A nanobody against a Paraburkholderia conjugal transfer protein

The starting design was a 117-residue nanobody seated against helices and neighbouring loops of a TrbM/KikA/MpfK family conjugal transfer protein from Paraburkholderia. All structures and binding outcomes here were computed, with no measurements behind them.

The target, possibly one domain of the protein: MKKVIATLVIAASGFVIDTSAHASDACETIICLAGLLQGSGGGSECDSAVAEYFDIVPTRHGHPDLSAMPKQRLAFLNQCSSDVGTWKTDINNAYGQTY

The starting nanobody: QVQLQESGGGLVQPGGSLRLSCAASGSISDKNYLGWYRQAPGKQREPVAISISEDDTVYAEPVKGRFTISRDNAQNKVYLQMNSLKPEDTAVYYCWLFDSRSGSESWGQGTQVTVSS

Predicted complex (target, then binder):
Amino acid sequence: MKKVIATLVIAASGFVIDTSAHASDACETIICLAGLLQGSGGGSECDSAVAEYFDIVPTRHGHPDLSAMPKQRLAFLNQCSSDVGTWKTDINNAYGQTY
Amino acid sequence: QVQLQESGGGLVQPGGSLRLSCAASGSISDKNYLGWYRQAPGKQREPVAISISEDDTVYAEPVKGRFTISRDNAQNKVYLQMNSLKPEDTAVYYCWLFDSRSGSESWGQGTQVTVSS
Repeated sequence: MKKVIATLVIAASGFVIDTSAHASDACETIICLAGLLQGSGGGSECDSAVAEYFDIVPTRHGHPDLSAMPKQRLAFLNQCSSDVGTWKTDINNAYGQTY
Repeated sequence: QVQLQESGGGLVQPGGSLRLSCAASGSISDKNYLGWYRQAPGKQREPVAISISEDDTVYAEPVKGRFTISRDNAQNKVYLQMNSLKPEDTAVYYCWLFDSRSGSESWGQGTQVTVSS
């Protein structure tokens, strides 16, 4: 029982090197959404990465906060440390308030 | 861990063409993103062209229309056809593999491309 709990916590937070895996997810999301902007989906391989961006829907008083949403989405994209040219801003301009 | 080996770099005049190849040591599939990054002197490494799957690709804006990525999963290879080369394309080009399930990356050693008159 203890090992199962520790495993779940590891998978959920720091266990999977957590920050590295999270940073990797942001870079994958950027690639997938840049492909979408170029009319080149990603099929099912991009579904999780795309969902991670669009699932960022902060709320205020039970409603989507359209001021906070693009800011938090851009903060997520910025976890990718790679130089991706204009892709972070292009993505966030196109999709930052889409929910 | 998959190992990657690039070939095909060299010196070429502006307007010329080169074809880069990358061989992967293990099986690749549509669970693997494959692509090319480049790093010019004094600059950060940047993506050039990425094959998300056999049917889906993404290109950096400066190379769209001039570069074409292709992949051959059965042969464990990825290619970059570079046409209309410009001096600003001068860089070390790295093959890149990303496993979308595990989040792991592999990088080649790099091949130099120099575009000079």

Numbering runs sequentially along each chain rather than by an antibody scheme. The binder's Tyr33 in CDR1, Ile50 and Ile52 in CDR2, and Trp96 in CDR3 gathered around target Ile31, while its Val58 and framework Pro47 met target Trp87. Binder Lys31 formed a salt bridge with target Glu45, and the CDR2 backbone hydrogen-bonded to target Gln38 and Ser40.

Following the binder swaps Tyr33Phe, Asp56Ser, Phe98Tyr and Ser100Arg, predicted affinity turned out higher. Phe33 gave up the tyrosine's hydrogen bonds but stayed against target Glu28, Ile31 and Cys32. Where Ser100 had hydrogen-bonded to target Glu45, arginine reached that residue's backbone and made a salt bridge with target Glu28, a plausible match for an acidic patch. Ser56 traded the aspartate's packing for hydrogen bonds to target Ser40 and Gly41, and the ring at 98 shifted from target Glu28 to Cys27 and the Ser24 backbone. All four swaps were carried forward as the reference, the best design so far.

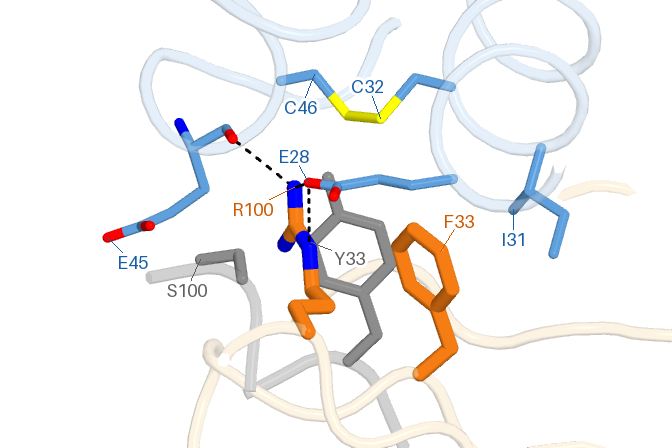
Tyr33Phe and Ser100Arg, with old side chains gray and new ones orange, beside target Glu28, Ile31, Cys32 and Glu45 in blue. Only one of the repeated predictions is pictured each time, with dashes for its possible hydrogen bonds; the text goes by what most predictions agree on, which may be fewer bonds.

With Phe33Ile, the nanobody was predicted to bind worse than the reference. Isoleucine only grazed target Glu28 and lost Ile31 and Cys32, suggesting that this site needed the reach of a ring as well as hydrophobicity.

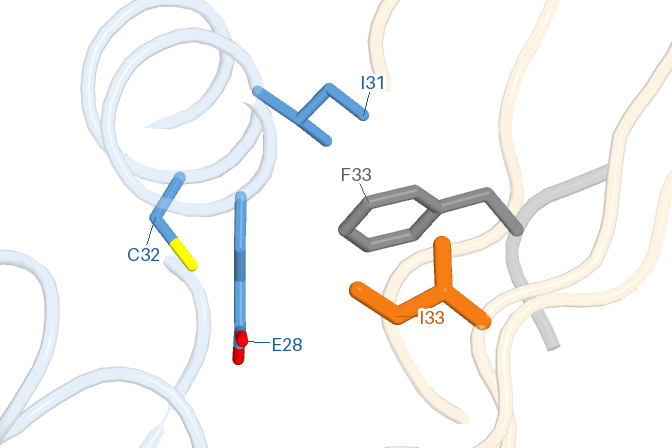
Phe33Ile beside target Glu28, Ile31 and Cys32.

Computed binding by the Ser53Thr design surpassed that of the reference. Serine had made no lasting contact, whereas threonine, with its extra methyl, rested against target Glu45. Binder Asp30 replaced Lys31 in packing against that glutamate, and binder Ile52 and Lys64 reached target Cys32 and Gln38 respectively, so the loops may have settled more snugly. This became the reference.

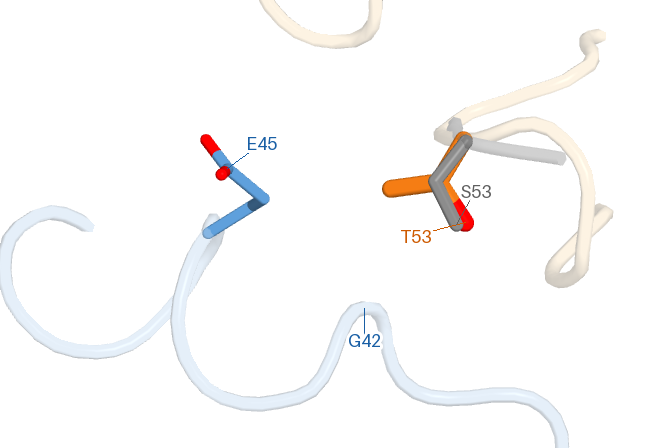
Ser53Thr beside target Gly42 and Glu45.

For Phe33Gly, Tyr59Phe, Arg100Gln and Gly103Ser, the takeaway was that modelled binding deteriorated sharply. Glycine left the ring's site empty, and Gln100 offered target Glu28 a hydrogen bond in place of a salt bridge. Those losses probably outweighed Ser103's new bonds to target Ser24 and Asp25. Phe59 retained the backbone bond to target Gln38.

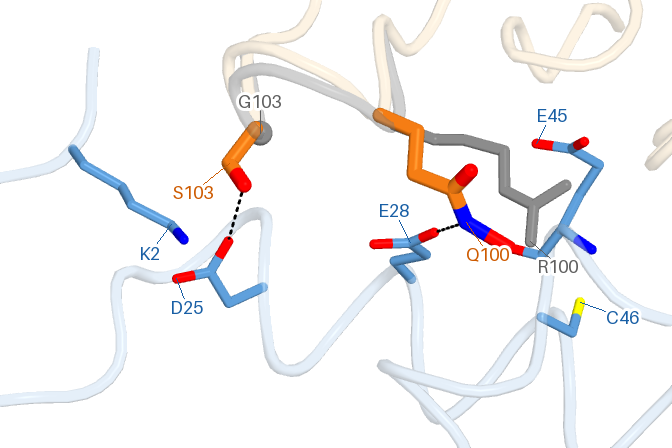
Arg100Gln and Gly103Ser near target Asp25, Glu28 and Glu45, with the old binder laid onto the new pose.

Together, Ile52Thr and Arg100Lys were a strongly affinity-reducing change in the modelled complex. The smaller, polar Thr52 lost close contact with target Ile31 and Cys32. Lys100 still lay against target Glu28 but, despite its charge, reproduced neither the salt bridge nor the bond to the target's Glu45 backbone.

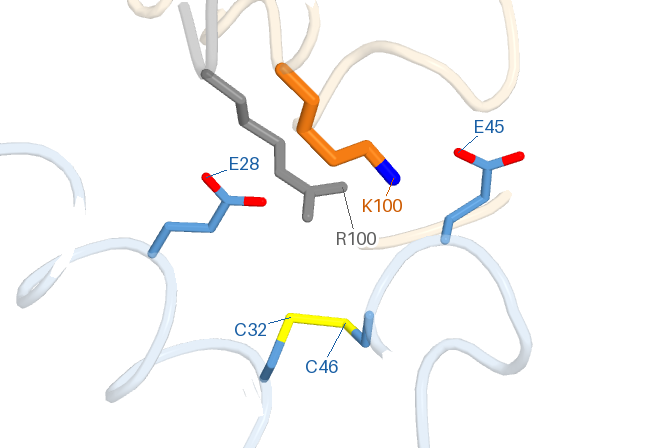
Arg100Lys beside target Glu28, Cys32 and Glu45.

When Val58Ile was applied, predicted binding stayed about flat. Isoleucine kept valine's contacts with target Ala34, Gly35, Gln38 and Trp87 and added Ile31, while binder Ile52 lost target Cys32. The extra carbon seemed to fit without net benefit, and the reference kept valine.

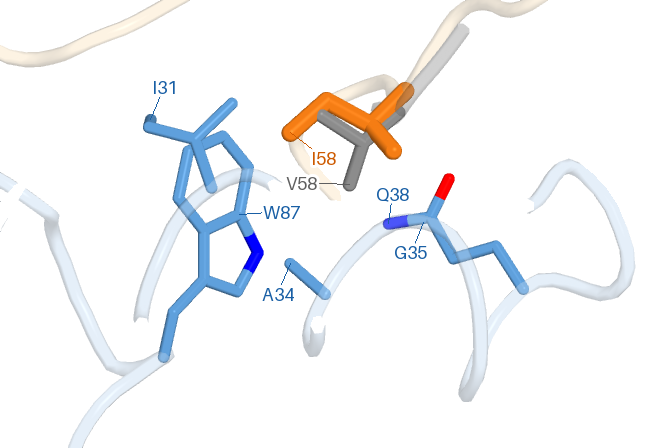
Val58Ile among target Ile31, Ala34, Gln38 and Trp87.

Expected affinity after Ile50Asn, Ile52Trp, Asp55Trp and Arg100His turned out far lower. The binder could not be placed reliably, leaving no contacts to interpret, though an amide and a bulky indole may have disrupted the cluster around target Ile31.

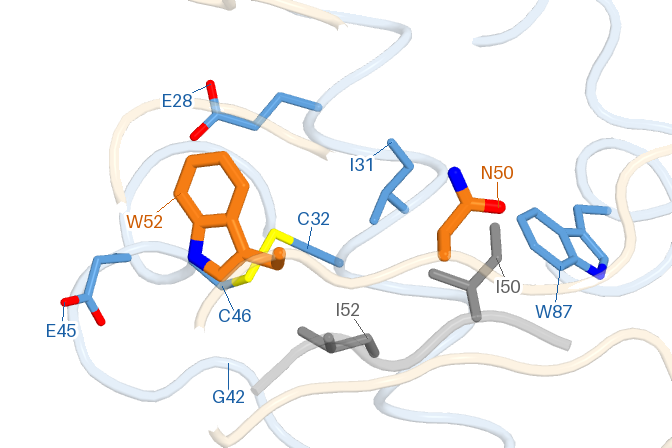
Ile52Trp and Ile50Asn with target Ile31, Cys32 and Trp87.

With Arg100Tyr alone, the nanobody was predicted to bind much worse. Tyrosine touched target Glu28 and hydrogen-bonded to Glu45, but the salt bridge was gone, and binder Phe33 slipped off target Cys32. A neutral hydrogen-bond donor apparently could not stand in for arginine's guanidinium group.

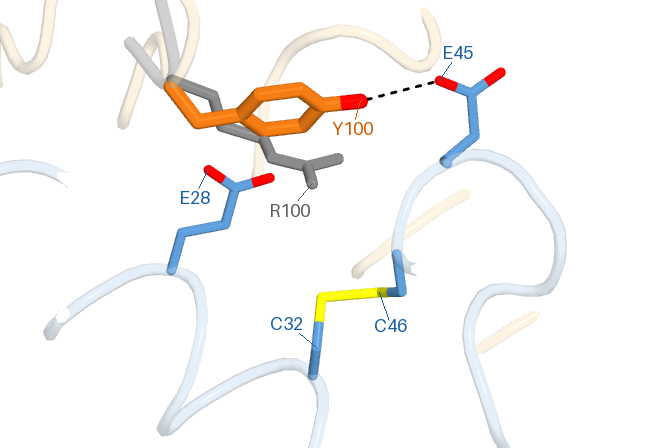
Arg100Tyr beside target Glu28, Cys32 and Glu45.

Modelled binding by the design with Ile52Phe and Thr53His trailed the reference by a wide margin. Phe52 kept target Ile31 and spread to nearby glycines and Cys46, and His53 added a hydrogen bond to target Glu45. These gains did not explain the drop. Binder positions 33 and 52 both lost target Cys32, however, so the added bulk may have disturbed the central fit.

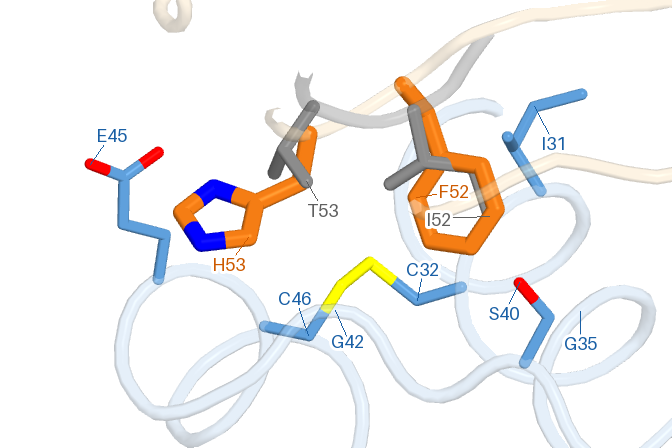
Ile52Phe and Thr53His near target Ile31, Cys32, Gly42 and Glu45.

The verdict on Thr57Leu with Arg100Phe was a steep decline in predicted binding. Leu57 preserved the backbone bond to target Ser40, while Phe100 lay against target Glu28 and Glu45 with none of arginine's polar bonds, making it the likelier cause. Binder Tyr37 also lost its hold on target Asp83.

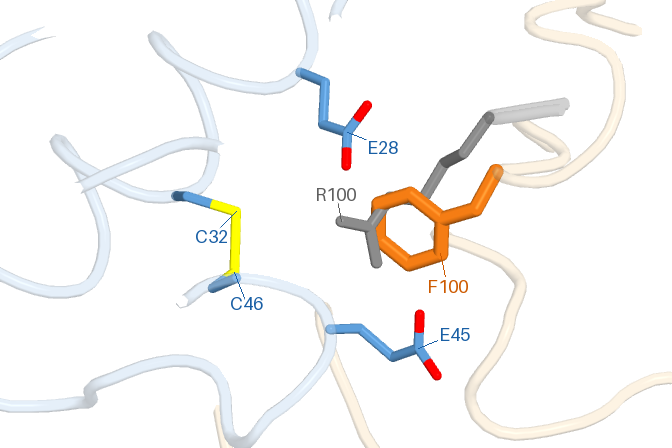
Arg100Phe beside target Glu28, Cys32 and Glu45.

Phe33Ile, Ser56Arg, Tyr98Met and Arg100Gly amounted to a large reduction in computed affinity. No dependable arrangement of the complex emerged, perhaps because two contacting rings and the arginine at 100 went at once.

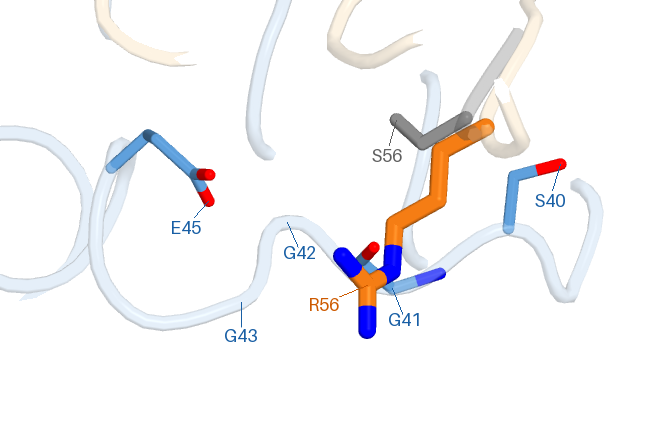
Ser56Arg with target Ser40, Gly41, Gly42 and Gly43.

When Phe33Asp, Thr53Leu, Tyr98Ser and Arg100Val were applied, expected binding went far down. The binder's position was too uncertain for contacts to be read, but a carboxylate at 33 would presumably be unwelcome beside target Glu28 and the nonpolar Ile31.

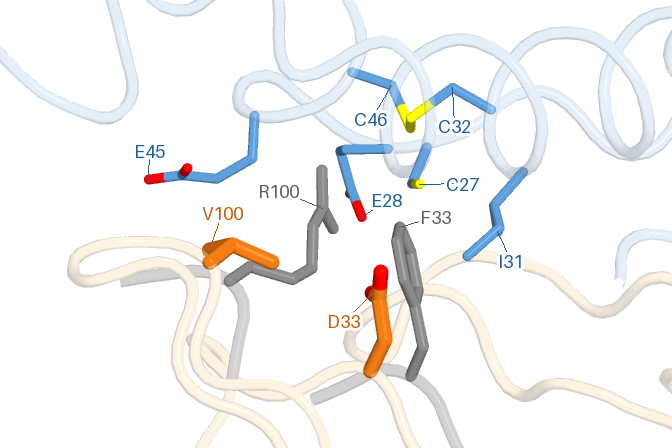
Arg100Val and Phe33Asp with target Glu28, Ile31 and Glu45.

Predicted affinity following Tyr98Asn and Arg100Gly came out much lower. Asn98 lost the tyrosine's contacts with target Ser24 and Cys27, and Gly100 merely brushed target Glu28, so CDR3 seemed to have lost much of its grip. In the binder framework, Tyr37 left target Asp83, and the binder's like-charged Glu46 drew near it.

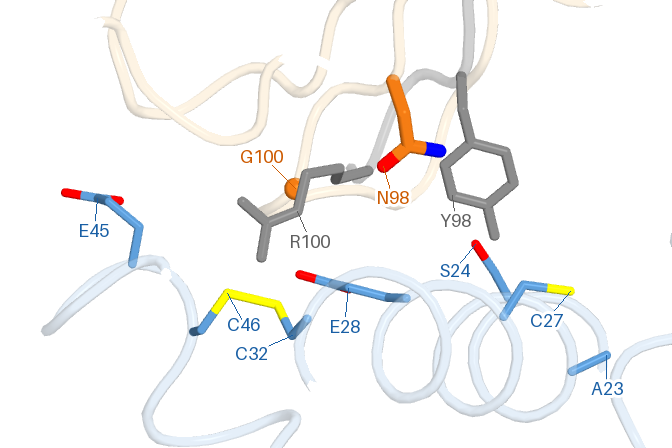
Arg100Gly and Tyr98Asn near target Ser24, Cys27, Glu28 and Glu45.

Given Phe33Ala, Ser56Thr, Val58Ile and Tyr59Arg, the nanobody was expected to bind far worse. Thr56 engaged target Ser40 and Gly41 more closely, Arg59 kept the backbone bond to target Gln38, and Ile58 had been neutral alone. Suspicion therefore fell on Ala33, which held none of the ring's contacts. Binder Arg100 also lost its bond to the target's Glu45 backbone.

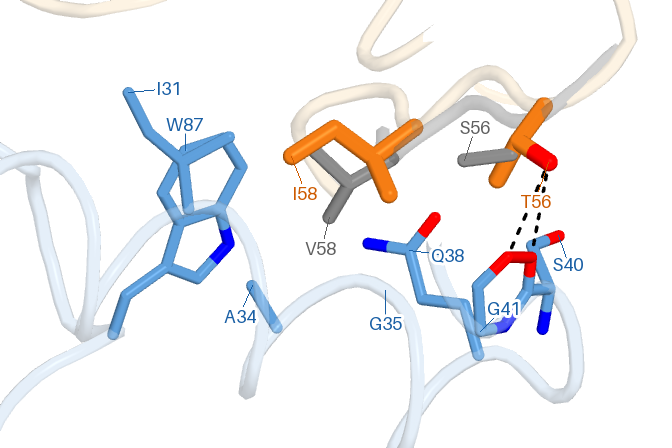
Val58Ile and Ser56Thr near target Ile31, Gln38, Ser40 and Gly41.

With Phe33Ile, Ser56Tyr, Thr57Ala and Glu105Gly, computed binding fell far behind the reference. Ile33 held only target Ile31, and Gly105 lost the glutamate's hydrogen bond to target Ser82. Tyr56 lay along the target's glycine-rich loop and Ala57 kept the backbone bond to target Ser40. Phe33Ile had hurt alone, so it probably contributed here.

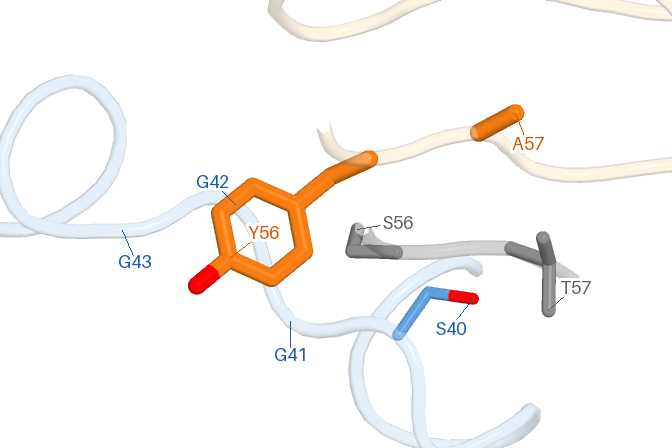
Ser56Tyr and Thr57Ala beside target Ser40, Gly41, Gly42 and Gly43.

For Phe33Val, Val58Phe, Gly103Ser and Glu105Arg, the upshot was severely weakened binding in the prediction. With no trustworthy placement, the cause stayed open, although Val33 may have been too short and Phe58 too large.

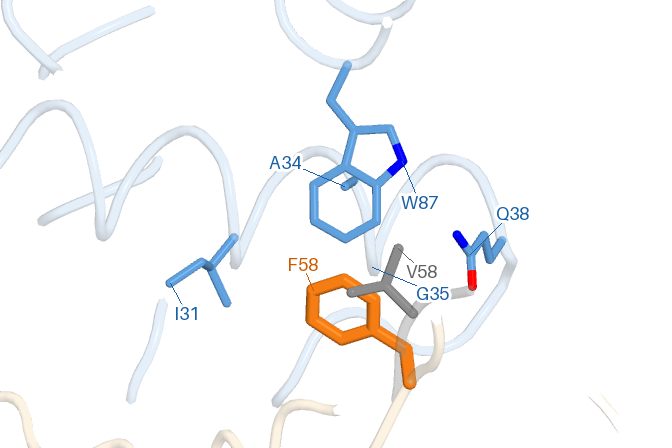
Val58Phe with target Ala34, Gly35, Gln38 and Trp87.

Arg100Trp was an affinity-reducing swap in the computed complex. The indole lay across target Cys32, Glu45 and Cys46 and gave up the salt bridge to target Glu28. Its broad surface may have repaid part of that cost, since the decline was milder than with tyrosine.

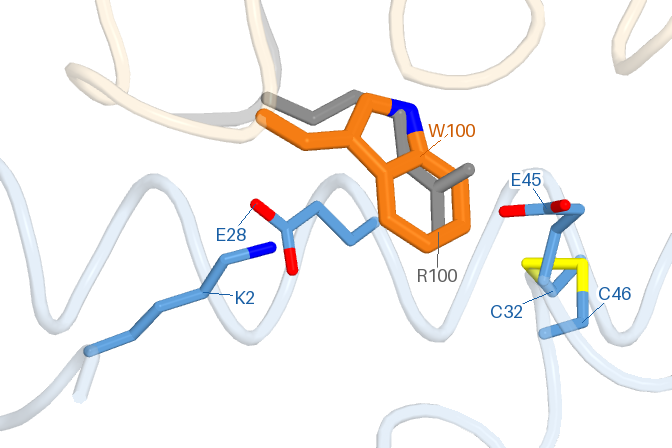
Arg100Trp beside target Glu28, Cys32, Glu45 and Cys46.

When Thr57Ala and Ser102Thr were applied, predicted binding went up. The contacts did not reveal why: Ala57 made the same backbone bond to target Ser40 as threonine had, and position 102 had no lasting partner before or after. Both swaps entered the reference, and neither could be credited alone.

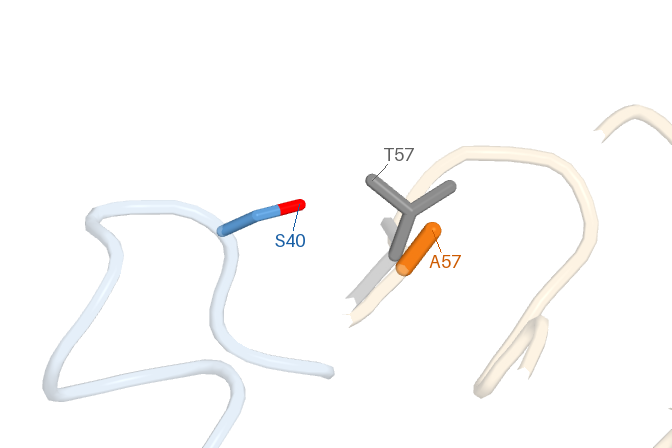
Thr57Ala beside target Ser40.

After Ile52Thr, Ser56Ala, Tyr59Thr and Tyr98Phe, modelled affinity turned out far below that of the new reference. Thr52 exchanged nonpolar contact with target Ile31 and Cys32 for a bond to the target's Gly41 backbone. Phe98, lacking a hydroxyl, lost the bond to target Ser24, and binder Asp30 and Thr53 came away from target Glu45. These losses seemed the likelier causes, since contacts at binder positions 56 and 59 hardly changed.

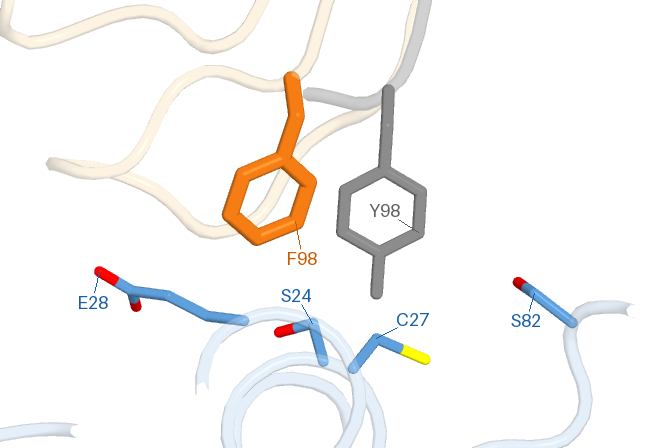
Tyr98Phe near target Ser24, Cys27 and Glu28.

The best design overall carried Tyr33Phe, Ser53Thr, Asp56Ser, Thr57Ala, Phe98Tyr, Ser100Arg and Ser102Thr. It was predicted to bind far better than the start, through a confidently modelled interface in which binder Arg100 formed salt bridges with both target Glu28 and Glu45.

Its sequence: QVQLQESGGGLVQPGGSLRLSCAASGSISDKNFLGWYRQAPGKQREPVAISITEDSAVYAEPVKGRFTISRDNAQNKVYLQMNSLKPEDTAVYYCWLYDRRTGSESWGQGTQVTVSS

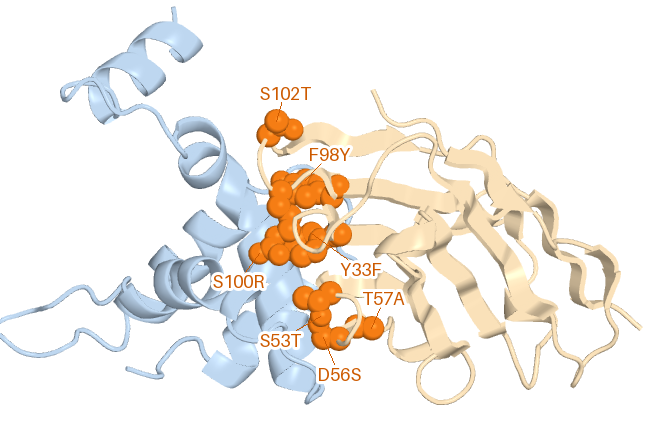
The whole final complex, with the target pale blue, the binder pale orange and side chains that differ from the start as orange spheres.

Against this target, the predictions favored a closely fitted nonpolar centre around target Ile31 and Cys32, built from phenylalanine at binder position 33, isoleucines at 50 and 52, and the unvaried Trp96, with valine or isoleucine at 58 beside target Trp87. For the target's acidic Glu28 and Glu45 they favored arginine at binder position 100, supported by threonine at 53. Tyrosine at 98 and serine at 56 appeared to suit the edges, though neither was tested alone, and binder positions 57 and 59 bonded through their backbones with various side chains. The clearest things to avoid were losing the ring at 33 and replacing the arginine at 100. On the weaker evidence of combined swaps, the predictions also disfavored polar or bulky residues at 52, even when these brought new contacts.